Notes on a minibinder for the flagellar FliJ protein

The target is the flagellar FliJ protein from Silvanigrellales, possibly one domain of it: MSFRFSLQRILNLREQETIDAELRVEYAKRVIAELKNMIHKERDLYFSDRDELNLCVQKAQIHKVTIYERSLNIRQGRIMELLDNLRSCQSDLEVYQQTLIQARRNQKIIEKLKEIKEKEFRRKESYKEQSVLDEVGNQKYLRTQFQEKGEE
The starting binder, a minibinder of 79 residues, is: SEMAELAKEAFELYDELREVIEDNDGSDPDKFKKQLAATQKLLDDLIARGEKSGDTDADAKAAFSDGILPIRIALALAR

This is the structural model for those sequences.
Amino acid sequence: MSFRFSLQRILNLREQETIDAELRVEYAKRVIAELKNMIHKERDLYFSDRDELNLCVQKAQIHKVTIYERSLNIRQGRIMELLDNLRSCQSDLEVYQQTLIQARRNQKIIEKLKEIKEKEFRRKESYKEQSVLDEVGNQKYLRTQFQEKGEE
Amino acid sequence: SEMAELAKEAFELYDELREVIEDNDGSDPDKFKKQLAATQKLLDDLIARGEKSGDTDADAKAAFSDGILPIRIALALAR
Repeated sequence: MSFRFSLQRILNLREQETIDAELRVEYAKRVIAELKNMIHKERDLYFSDRDELNLCVQKAQIHKVTIYERSLNIRQGRIMELLDNLRSCQSDLEVYQQTLIQARRNQKIIEKLKEIKEKEFRRKESYKEQSVLDEVGNQKYLRTQFQEKGEE
Repeated sequence: SEMAELAKEAFELYDELREVIEDNDGSDPDKFKKQLAATQKLLDDLIARGEKSGDTDADAKAAFSDGILPIRIALALAR
């Protein structure tokens, strides 16, 4: 196993570029999941405040109605901001996924070249081995013929 | 009022969206994606009509906003 690939350093670079692209995709997926979690929690809080406001209205508690109306406004704003962030991150993820696809293609090109060169190397080694075996066989044959004729 | 009718449409759209999400079992992702896109288009239309309304009824505006927000959230979470 003495095959040495002249572009191995370039292949290593492509492999690292693929790893980096994979990590970026995974990080973006984690951020998206976290944003969805935050949206889910804010939605629950919004409707809880909505329920409390409805009770305050039924009980004619005017000072509390104002408090809950303000809270609902603030939560709606937070939810809208989170939705904008999620949309932006989802758009970024699409770009990162295309970058990963390209990185994998670039790596595969060099891997294919390595495959070709390794097959060529092994074919040449097989030819060298056969030539050595042929030479050893010829030497054994000539030695045997020389010994037979020499007796006499 | 115009805004009250829009609020009713928003609640109906949310009910339709909920059914789309609940019926989705993952067997036809292209169909689900098209259903979400159709819902987004209807939501965009509702929002535009609400913005064009001159109705000043504060209670109707609040009902409309309450109807729109769950649709936005459900669409975003479903994607």
The structures and the effects on binding described here all come from computer models, and nothing has been checked at the bench.

The first step tries the change Pro70Glu, on the binder's third helix. It is predicted to diminish binding greatly. In the starting design, Pro70 lies against the target's Phe47, a greasy contact between a compact ring and an aromatic one. With Glu70 the model no longer settles on a way of docking, so no replacement contact can be read. A likely reason is that a negatively charged side chain is a poor partner for the nonpolar face of Phe47. The starting design remains the baseline.

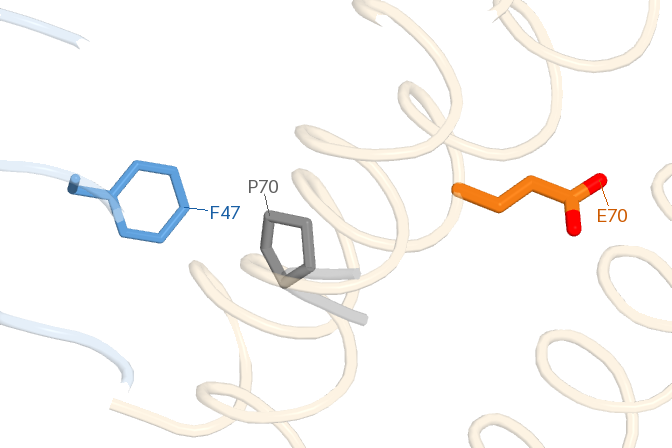
Pro70Glu laid onto the earlier design's pose, with the old side chain in gray, the new one in orange and the target's Phe47 in blue. Only one of the repeated predictions is pictured each time, with dashes for its possible hydrogen bonds; the discussion ignores those that don't recur across predictions.

The next step makes the change Pro70Asp at the same position. This too is predicted to diminish binding by a large margin. The contact at stake is again the one between Pro70 and the target's Phe47, and again the modelled complex loses its definite arrangement. Asp is shorter than Glu but carries the same negative charge, which suggests that charge, more than length, is the trouble beside this aromatic ring. The baseline is unchanged.

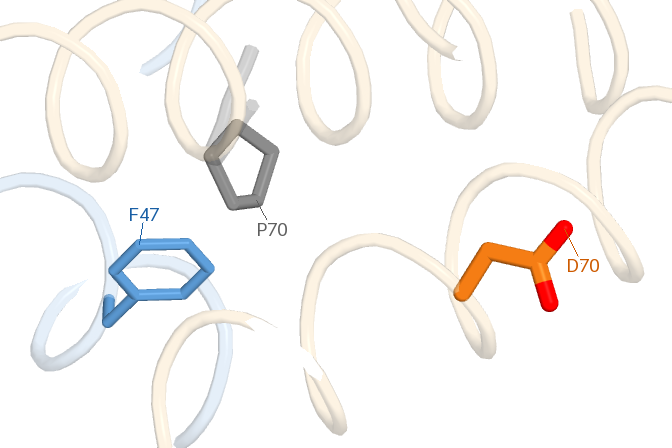
Pro70Asp laid onto the earlier design's pose, next to the target's Phe47.

Attention moves two residues along the third helix with Arg72Gln. The change is predicted to diminish binding, plainly though not as severely as either charged residue at position 70. Arg72 rests on the target's Met80 in the baseline. Once Gln takes its place, the model gives no dependable placement of the binder. Gln is shorter and still polar, so it probably offers Met80 less nonpolar surface than the long carbon chain of Arg. The change is not kept.

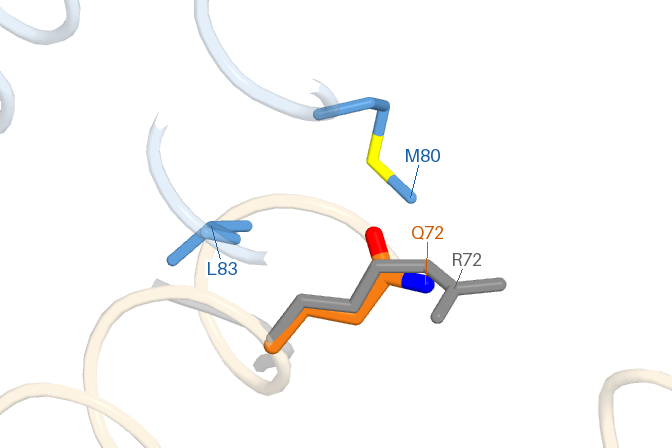
Arg72Gln, with the target's Met80 and Leu83.

Ile73Tyr comes next, one residue further on. It is predicted to diminish binding greatly. In the baseline, Ile73 nestles against two target residues, Arg43 and Ile79. The Tyr variant has no trustworthy docked position, so its own contacts are unknown. Tyr is much larger than Ile and brings a polar hydroxyl, and a reasonable inference is that this space suits a mid-sized, purely nonpolar side chain better. The starting design stays in place.

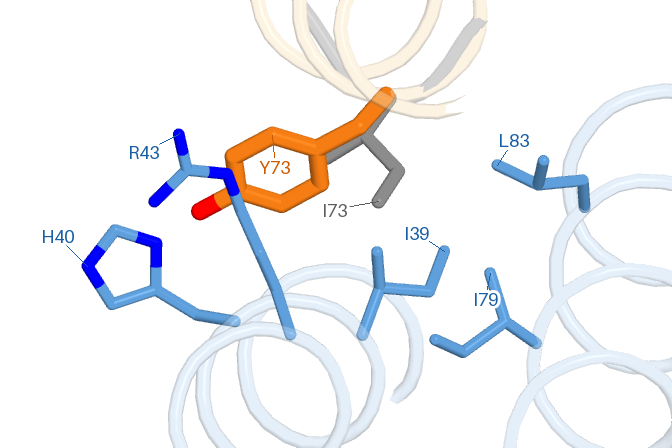
Ile73Tyr laid onto the earlier design's pose, with the target's Ile39, His40, Arg43, Ile79 and Leu83.

The following step returns to position 72 with Arg72Thr. Binding is predicted to diminish, to a plain degree, much as with Gln. The contact between Arg72 and the target's Met80 is again the one put at risk, and the model again fails to commit to a binding mode. Thr is short and cannot reach as far as Arg, which probably leaves Met80 poorly covered. The baseline does not move.

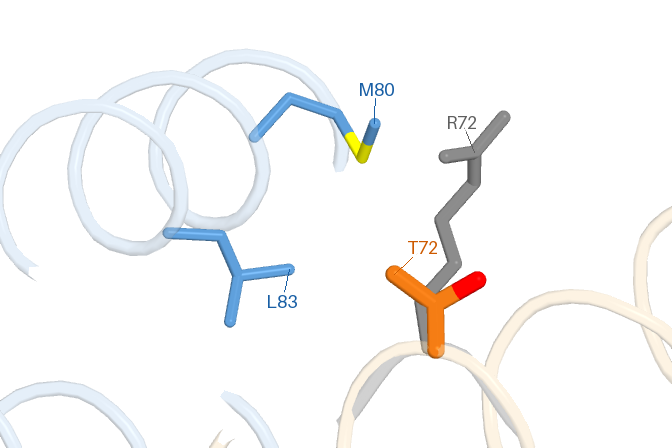
Arg72Thr, with the target's Met80 and Leu83.

Position 73 is then stripped bare by Ile73Gly. The change is predicted to diminish binding greatly, just as the oversized Tyr does. Gly has no side chain to replace the contacts that Ile73 makes with the target's Arg43 and Ile79, and the modelled binder has no settled position. Loss of nonpolar surface is the simplest explanation, although Gly also makes a helix more flexible. Seen with the Tyr result, this suggests that both too much and too little bulk are costly here. The change is dropped.

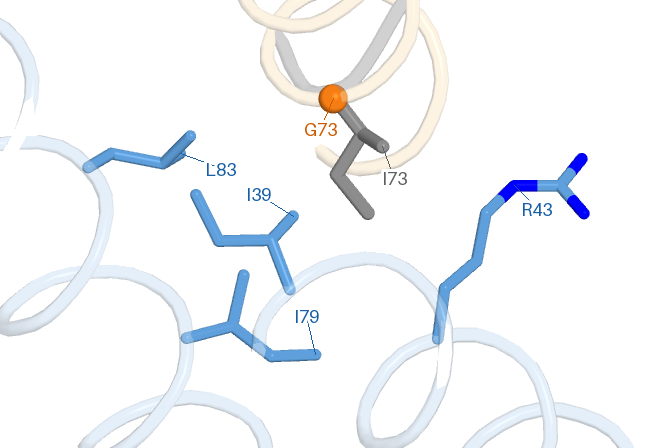
Ile73Gly laid onto the earlier design's pose, with the target's Ile39, Arg43, Ile79 and Leu83.

Leu77Tyr tests the far end of the third helix. It is predicted to diminish binding by a wide margin. Leu77 lies along the target's Lys36 in the baseline, where the carbon chain of a lysine can give a nonpolar side chain something to rest on. With Tyr, the predicted complex becomes too uncertain to interpret. The bulkier, partly polar ring probably does not fit where the branched Leu does. The starting design is still the one to beat.

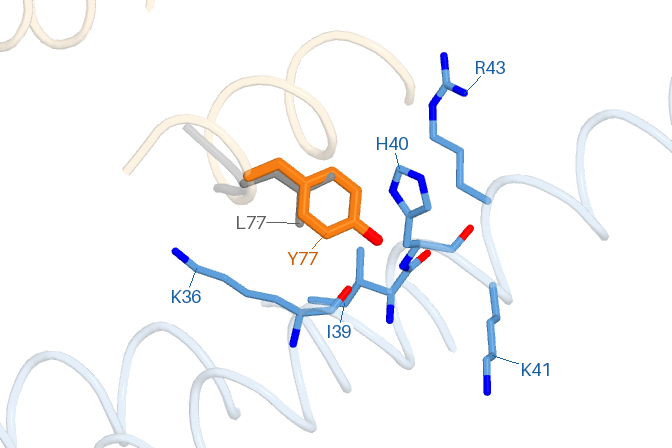
Leu77Tyr laid onto the earlier design's pose, with the target's Lys36, Ile39, His40, Lys41 and Arg43.

Ala58Lys is a change near the start of the third helix, away from the residues discussed so far. It is predicted to boost binding, by a plain margin. Neither the original Ala58 nor the new Lys58 holds a lasting contact with the target in these models, so the contacts do not account for the gain. What the change does add is a long, positively charged side chain in place of a small, neutral one. Ala58Lys is carried forward, and the design containing it becomes the baseline.

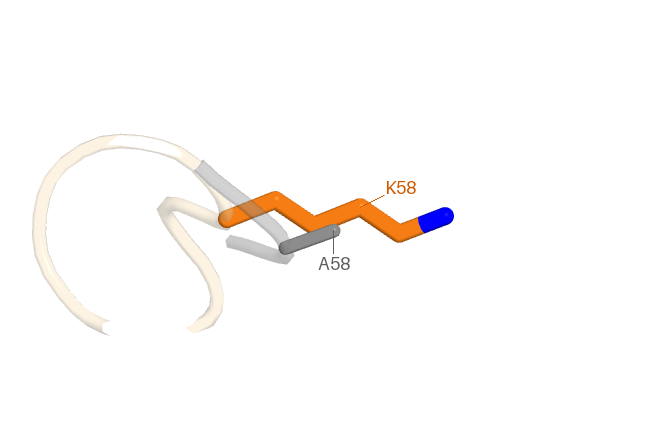
Ala58Lys on the binder, where no target residue is close enough to be drawn.

On this new baseline, the next step makes the change Glu22Asp in the first helix. It is predicted to diminish binding, to a plain degree. Both residues are negatively charged, Asp being shorter by one carbon, and neither has a stable contact with the target. The interface therefore offers no explanation, and the result is best left as an unexplained cost. Glu22 is retained.

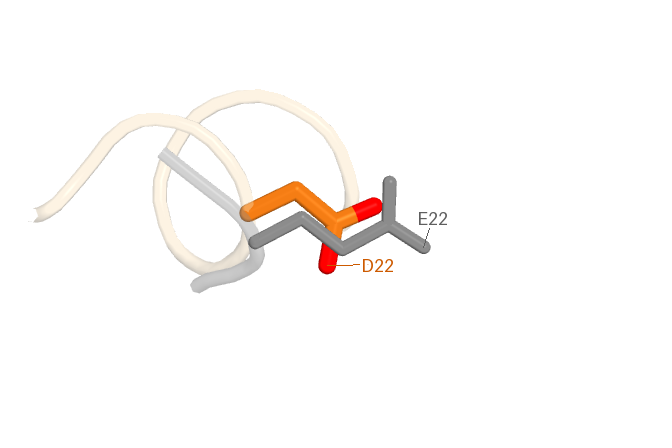
Glu22Asp in the first helix, with no target residue near enough to be drawn.

Three changes are made together in the next step: Lys8Val/Arg18Lys/Arg72Met. As a set they are predicted to leave binding about where it was. Lys8 and Arg18 are in the first helix and do not hold the target, before or after. Met72 keeps the contact that Arg72 has with the target's Met80, in line with its being long, flexible and nonpolar. That contrasts with Gln and Thr at this position, though the three changes cannot be judged separately. None of them is adopted, so the baseline is still the design with Lys58.

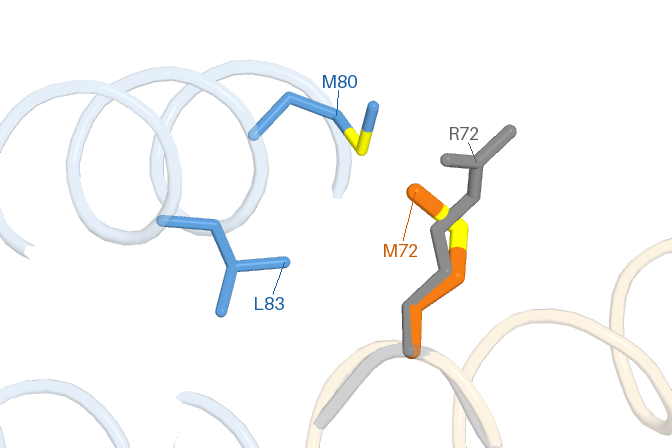
Arg72Met, with the target's Met80 and Leu83.

Leu69Tyr puts an aromatic ring on the third helix, at a position not yet altered. The change is predicted to diminish binding greatly. Leu69 sits between two target residues, Tyr46 and Ile79, and touches both. In the Tyr69 variant the model cannot place the binder with any assurance. The likely reason is size: a large ring with a polar tip has to occupy a space that Leu already fills. Leu69 remains.

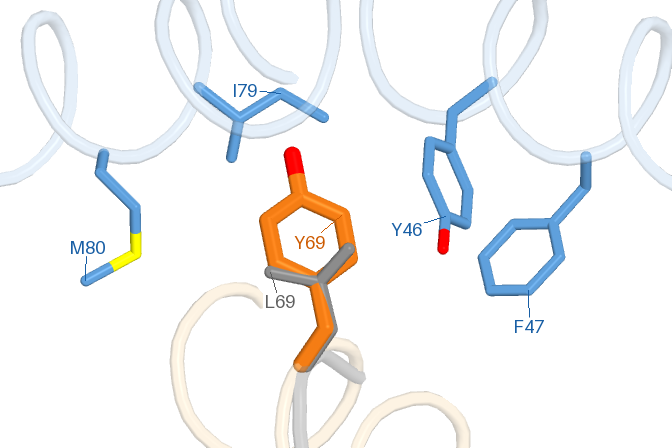
Leu69Tyr laid onto the earlier design's pose, with the target's Tyr46, Phe47, Ile79 and Met80.

Leu77Tyr is now repeated, this time on the baseline that carries Lys58. The outcome is the same as before: binding is predicted to diminish greatly. In this baseline Leu77 touches the target's Lys36 and His40, and its backbone also hydrogen-bonds to Lys36. The Tyr variant once more lacks a reliable docked arrangement. The gain from Lys58 evidently does not make the site tolerant of a bulky ring, which fits the idea that Tyr is simply too large here. The baseline stands.

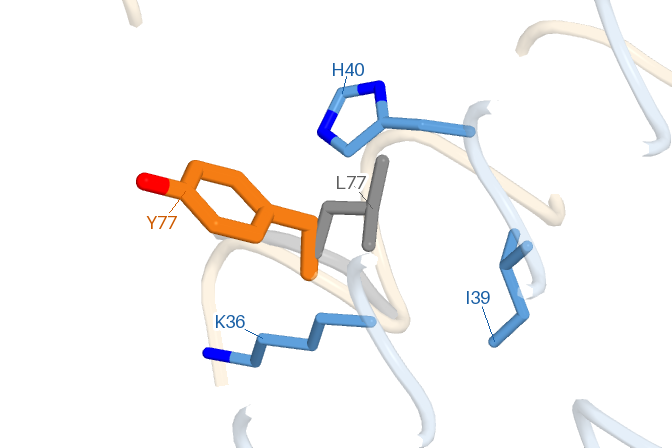
Leu77Tyr laid onto the earlier design's pose, with the target's Lys36, Ile39 and His40.

Leu69Ile is a far gentler change, swapping one nonpolar side chain for another of the same size. Even so, it is predicted to diminish binding greatly. The contacts of Leu69 with the target's Tyr46 and Ile79 are the ones affected, and the model loses confidence in the docked position altogether. Since bulk and polarity are matched, the difference probably lies in shape, as Ile branches closer to the backbone than Leu does. The change is not kept.

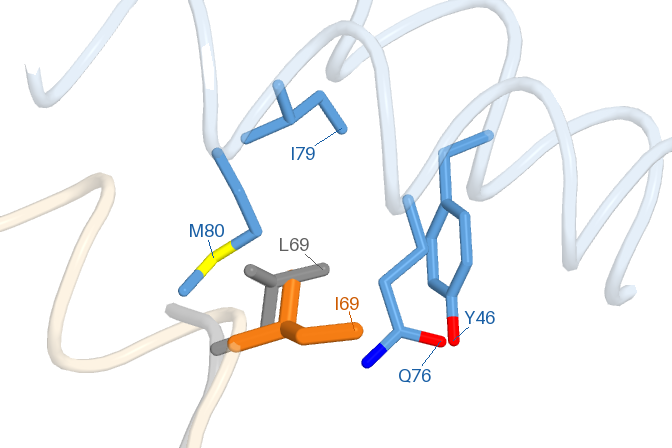
Leu69Ile, with the target's Tyr46, Gln76, Ile79 and Met80.

The next step again combines three changes, Lys8Val/Pro70Ala/Arg72Met. Together they are predicted to boost binding greatly. Val8 has no stable contact with the target, as was true of Lys8. Ala70 only grazes the target's Phe47, where Pro70 had a fuller contact, while Met72 keeps Met80 and adds Leu83. Elsewhere, the binder's Lys58 now forms a salt bridge with the target's Glu69, and Asp66 gains contacts with Tyr46 and Phe47. One possible reading is that small, neutral Ala70 lets neighboring residues sit closer, but no variant isolates any of the three changes. All three are carried forward into a new baseline, alongside Lys58.

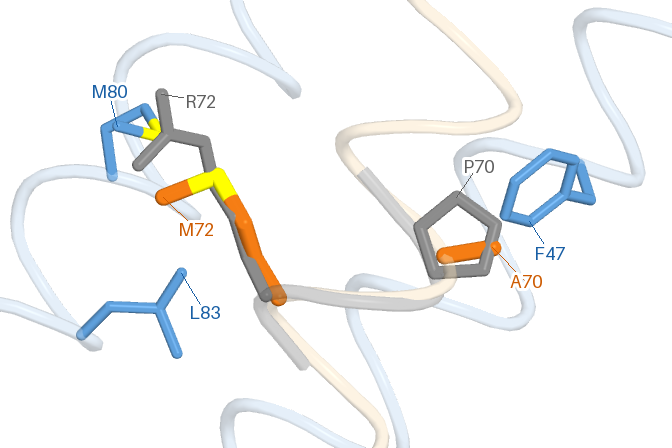
Pro70Ala and Arg72Met, with the target's Phe47, Met80 and Leu83.

Ala60Gly is made on this updated baseline, in the third helix. It is predicted to leave binding essentially unchanged. Neither Ala60 nor Gly60 holds on to any target residue, so there is no interface contact to lose. Removing one small methyl group at a position that does not touch the target would be expected to matter little. The baseline keeps Ala60.

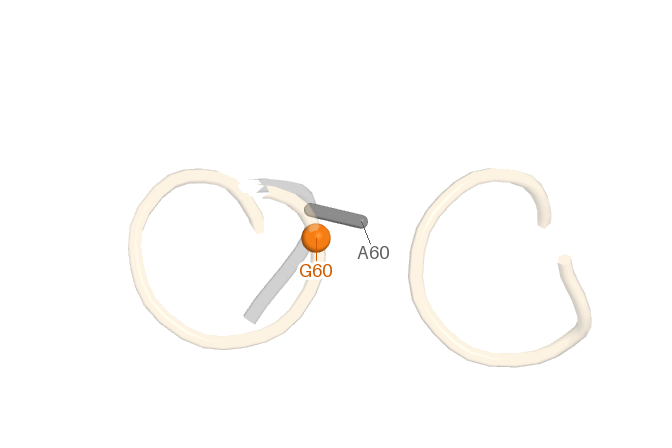
Ala60Gly in the third helix, with no target residue close enough to be drawn.

Glu51Gln, in the second helix, swaps a negative charge for a neutral side chain of nearly the same shape. Binding is predicted to stay about level. Residue 51 has no lasting contact with the target in either form, which is consistent with the charge having little influence there. The change is not taken up.

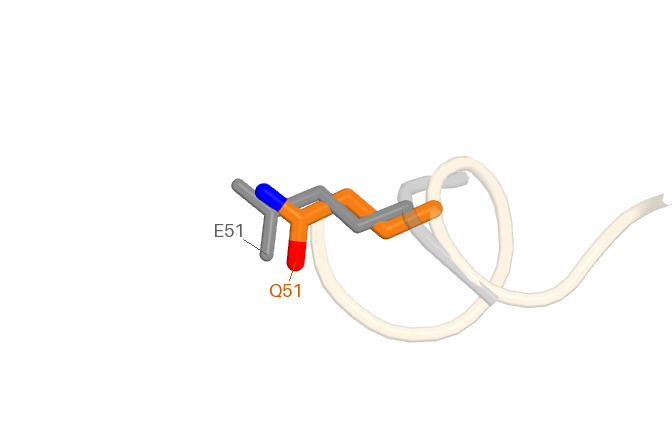
Glu51Gln in the second helix, with no target residue close enough to be drawn.

Another three-part step follows: Leu69Ile/Ala70Lys/Ala76Ser, all on the third helix. The combination is predicted to diminish binding, to a plain degree. This time the model does keep a readable interface. Ile69 still touches the target's Tyr46 but exchanges Ile79 for Phe47 and Gln76, Lys70 lies along Phe47 where Ala70 only grazed it, and Ser76 keeps light touches on Leu83, Leu86 and Gln90 but loses the one on Lys36. More contact with Phe47 evidently does not guarantee a better design. The loss of Ile79 may contribute, but the blame cannot be divided among the three changes. The baseline is kept.

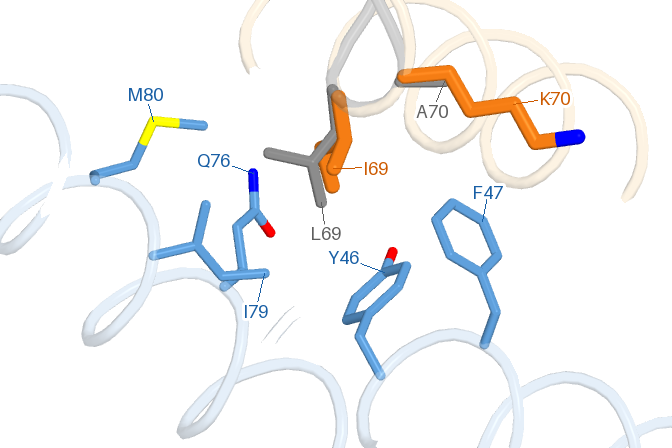
Leu69Ile and Ala70Lys, with the target's Tyr46, Phe47, Gln76, Ile79 and Met80.

Lys34Arg exchanges one positively charged residue for another in the binder's second helix. It is predicted to make no real difference to binding. Residue 34 does not engage the target in a steady way before or after, and the charge is preserved, so a neutral result is unsurprising. Lys34 stays.

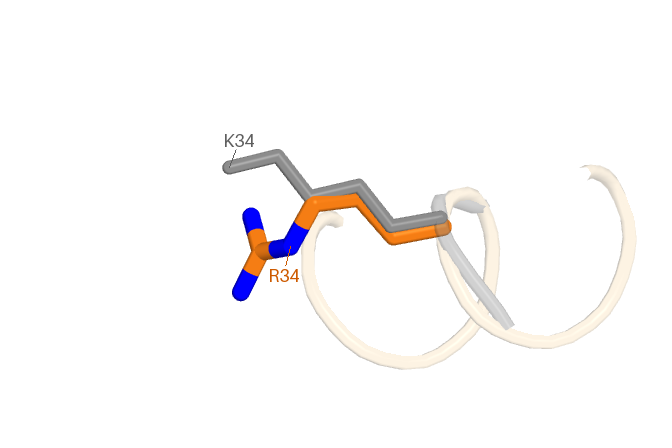
Lys34Arg in the second helix, with no target residue close enough to be drawn.

The best design overall is therefore the one reached with Lys8Val/Pro70Ala/Arg72Met on top of Ala58Lys. It is predicted to bind far better than the starting design, and its modelled interface is confident: SEMAELAVEAFELYDELREVIEDNDGSDPDKFKKQLAATQKLLDDLIARGEKSGDTDKDAKAAFSDGILAIMIALALAR

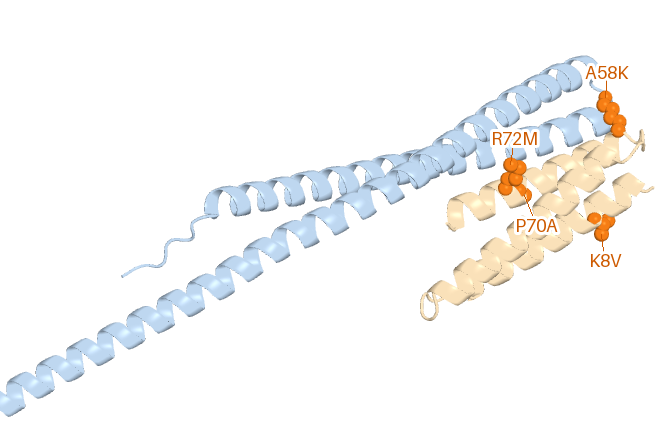
The whole final complex, with the target in pale blue, the binder in pale orange and the side chains that differ from the start as orange spheres.

What this target wants, as far as the predictions show, is a third helix with a nonpolar stripe flanked by a few polar and charged contacts. Leu69, Ile73 and Leu77 form the core of that stripe, against the target's Ile39, Tyr46 and Ile79 and alongside Lys36 and Arg43. The predictions favor leaving all three alone. Tyr is costly at each of them, Gly is costly at 73, and even Ile is costly at 69 when tested by itself.

Position 72 calls for a long side chain that can cover Met80. Met does this and also reaches Leu83 in the final design, whereas the shorter Gln and Thr both lose ground. Met has only been tried in company, so its own share of the gain is unknown. At position 70, beside Phe47, negative charge is to be avoided. Small, neutral Ala belongs to the best design, again without separate proof of its worth, and Lys there appears only in a combination that loses.

Around the stripe, Ser65 hydrogen-bonds to the target's Gln76. Asp66 hydrogen-bonds to Tyr46 and pairs its negative charge with Arg50, while the backbone of Arg79 hydrogen-bonds to Lys36. These three positions were never varied, so keeping them is sensible caution, not a tested rule. At position 58 a positive charge is favored: Lys helps on its own, and in the final model it pairs with the target's Glu69.

Away from the interface, the changes at 34, 51 and 60 make little difference, but Glu22Asp is a reminder that a residue with no visible contact can still carry a predicted cost.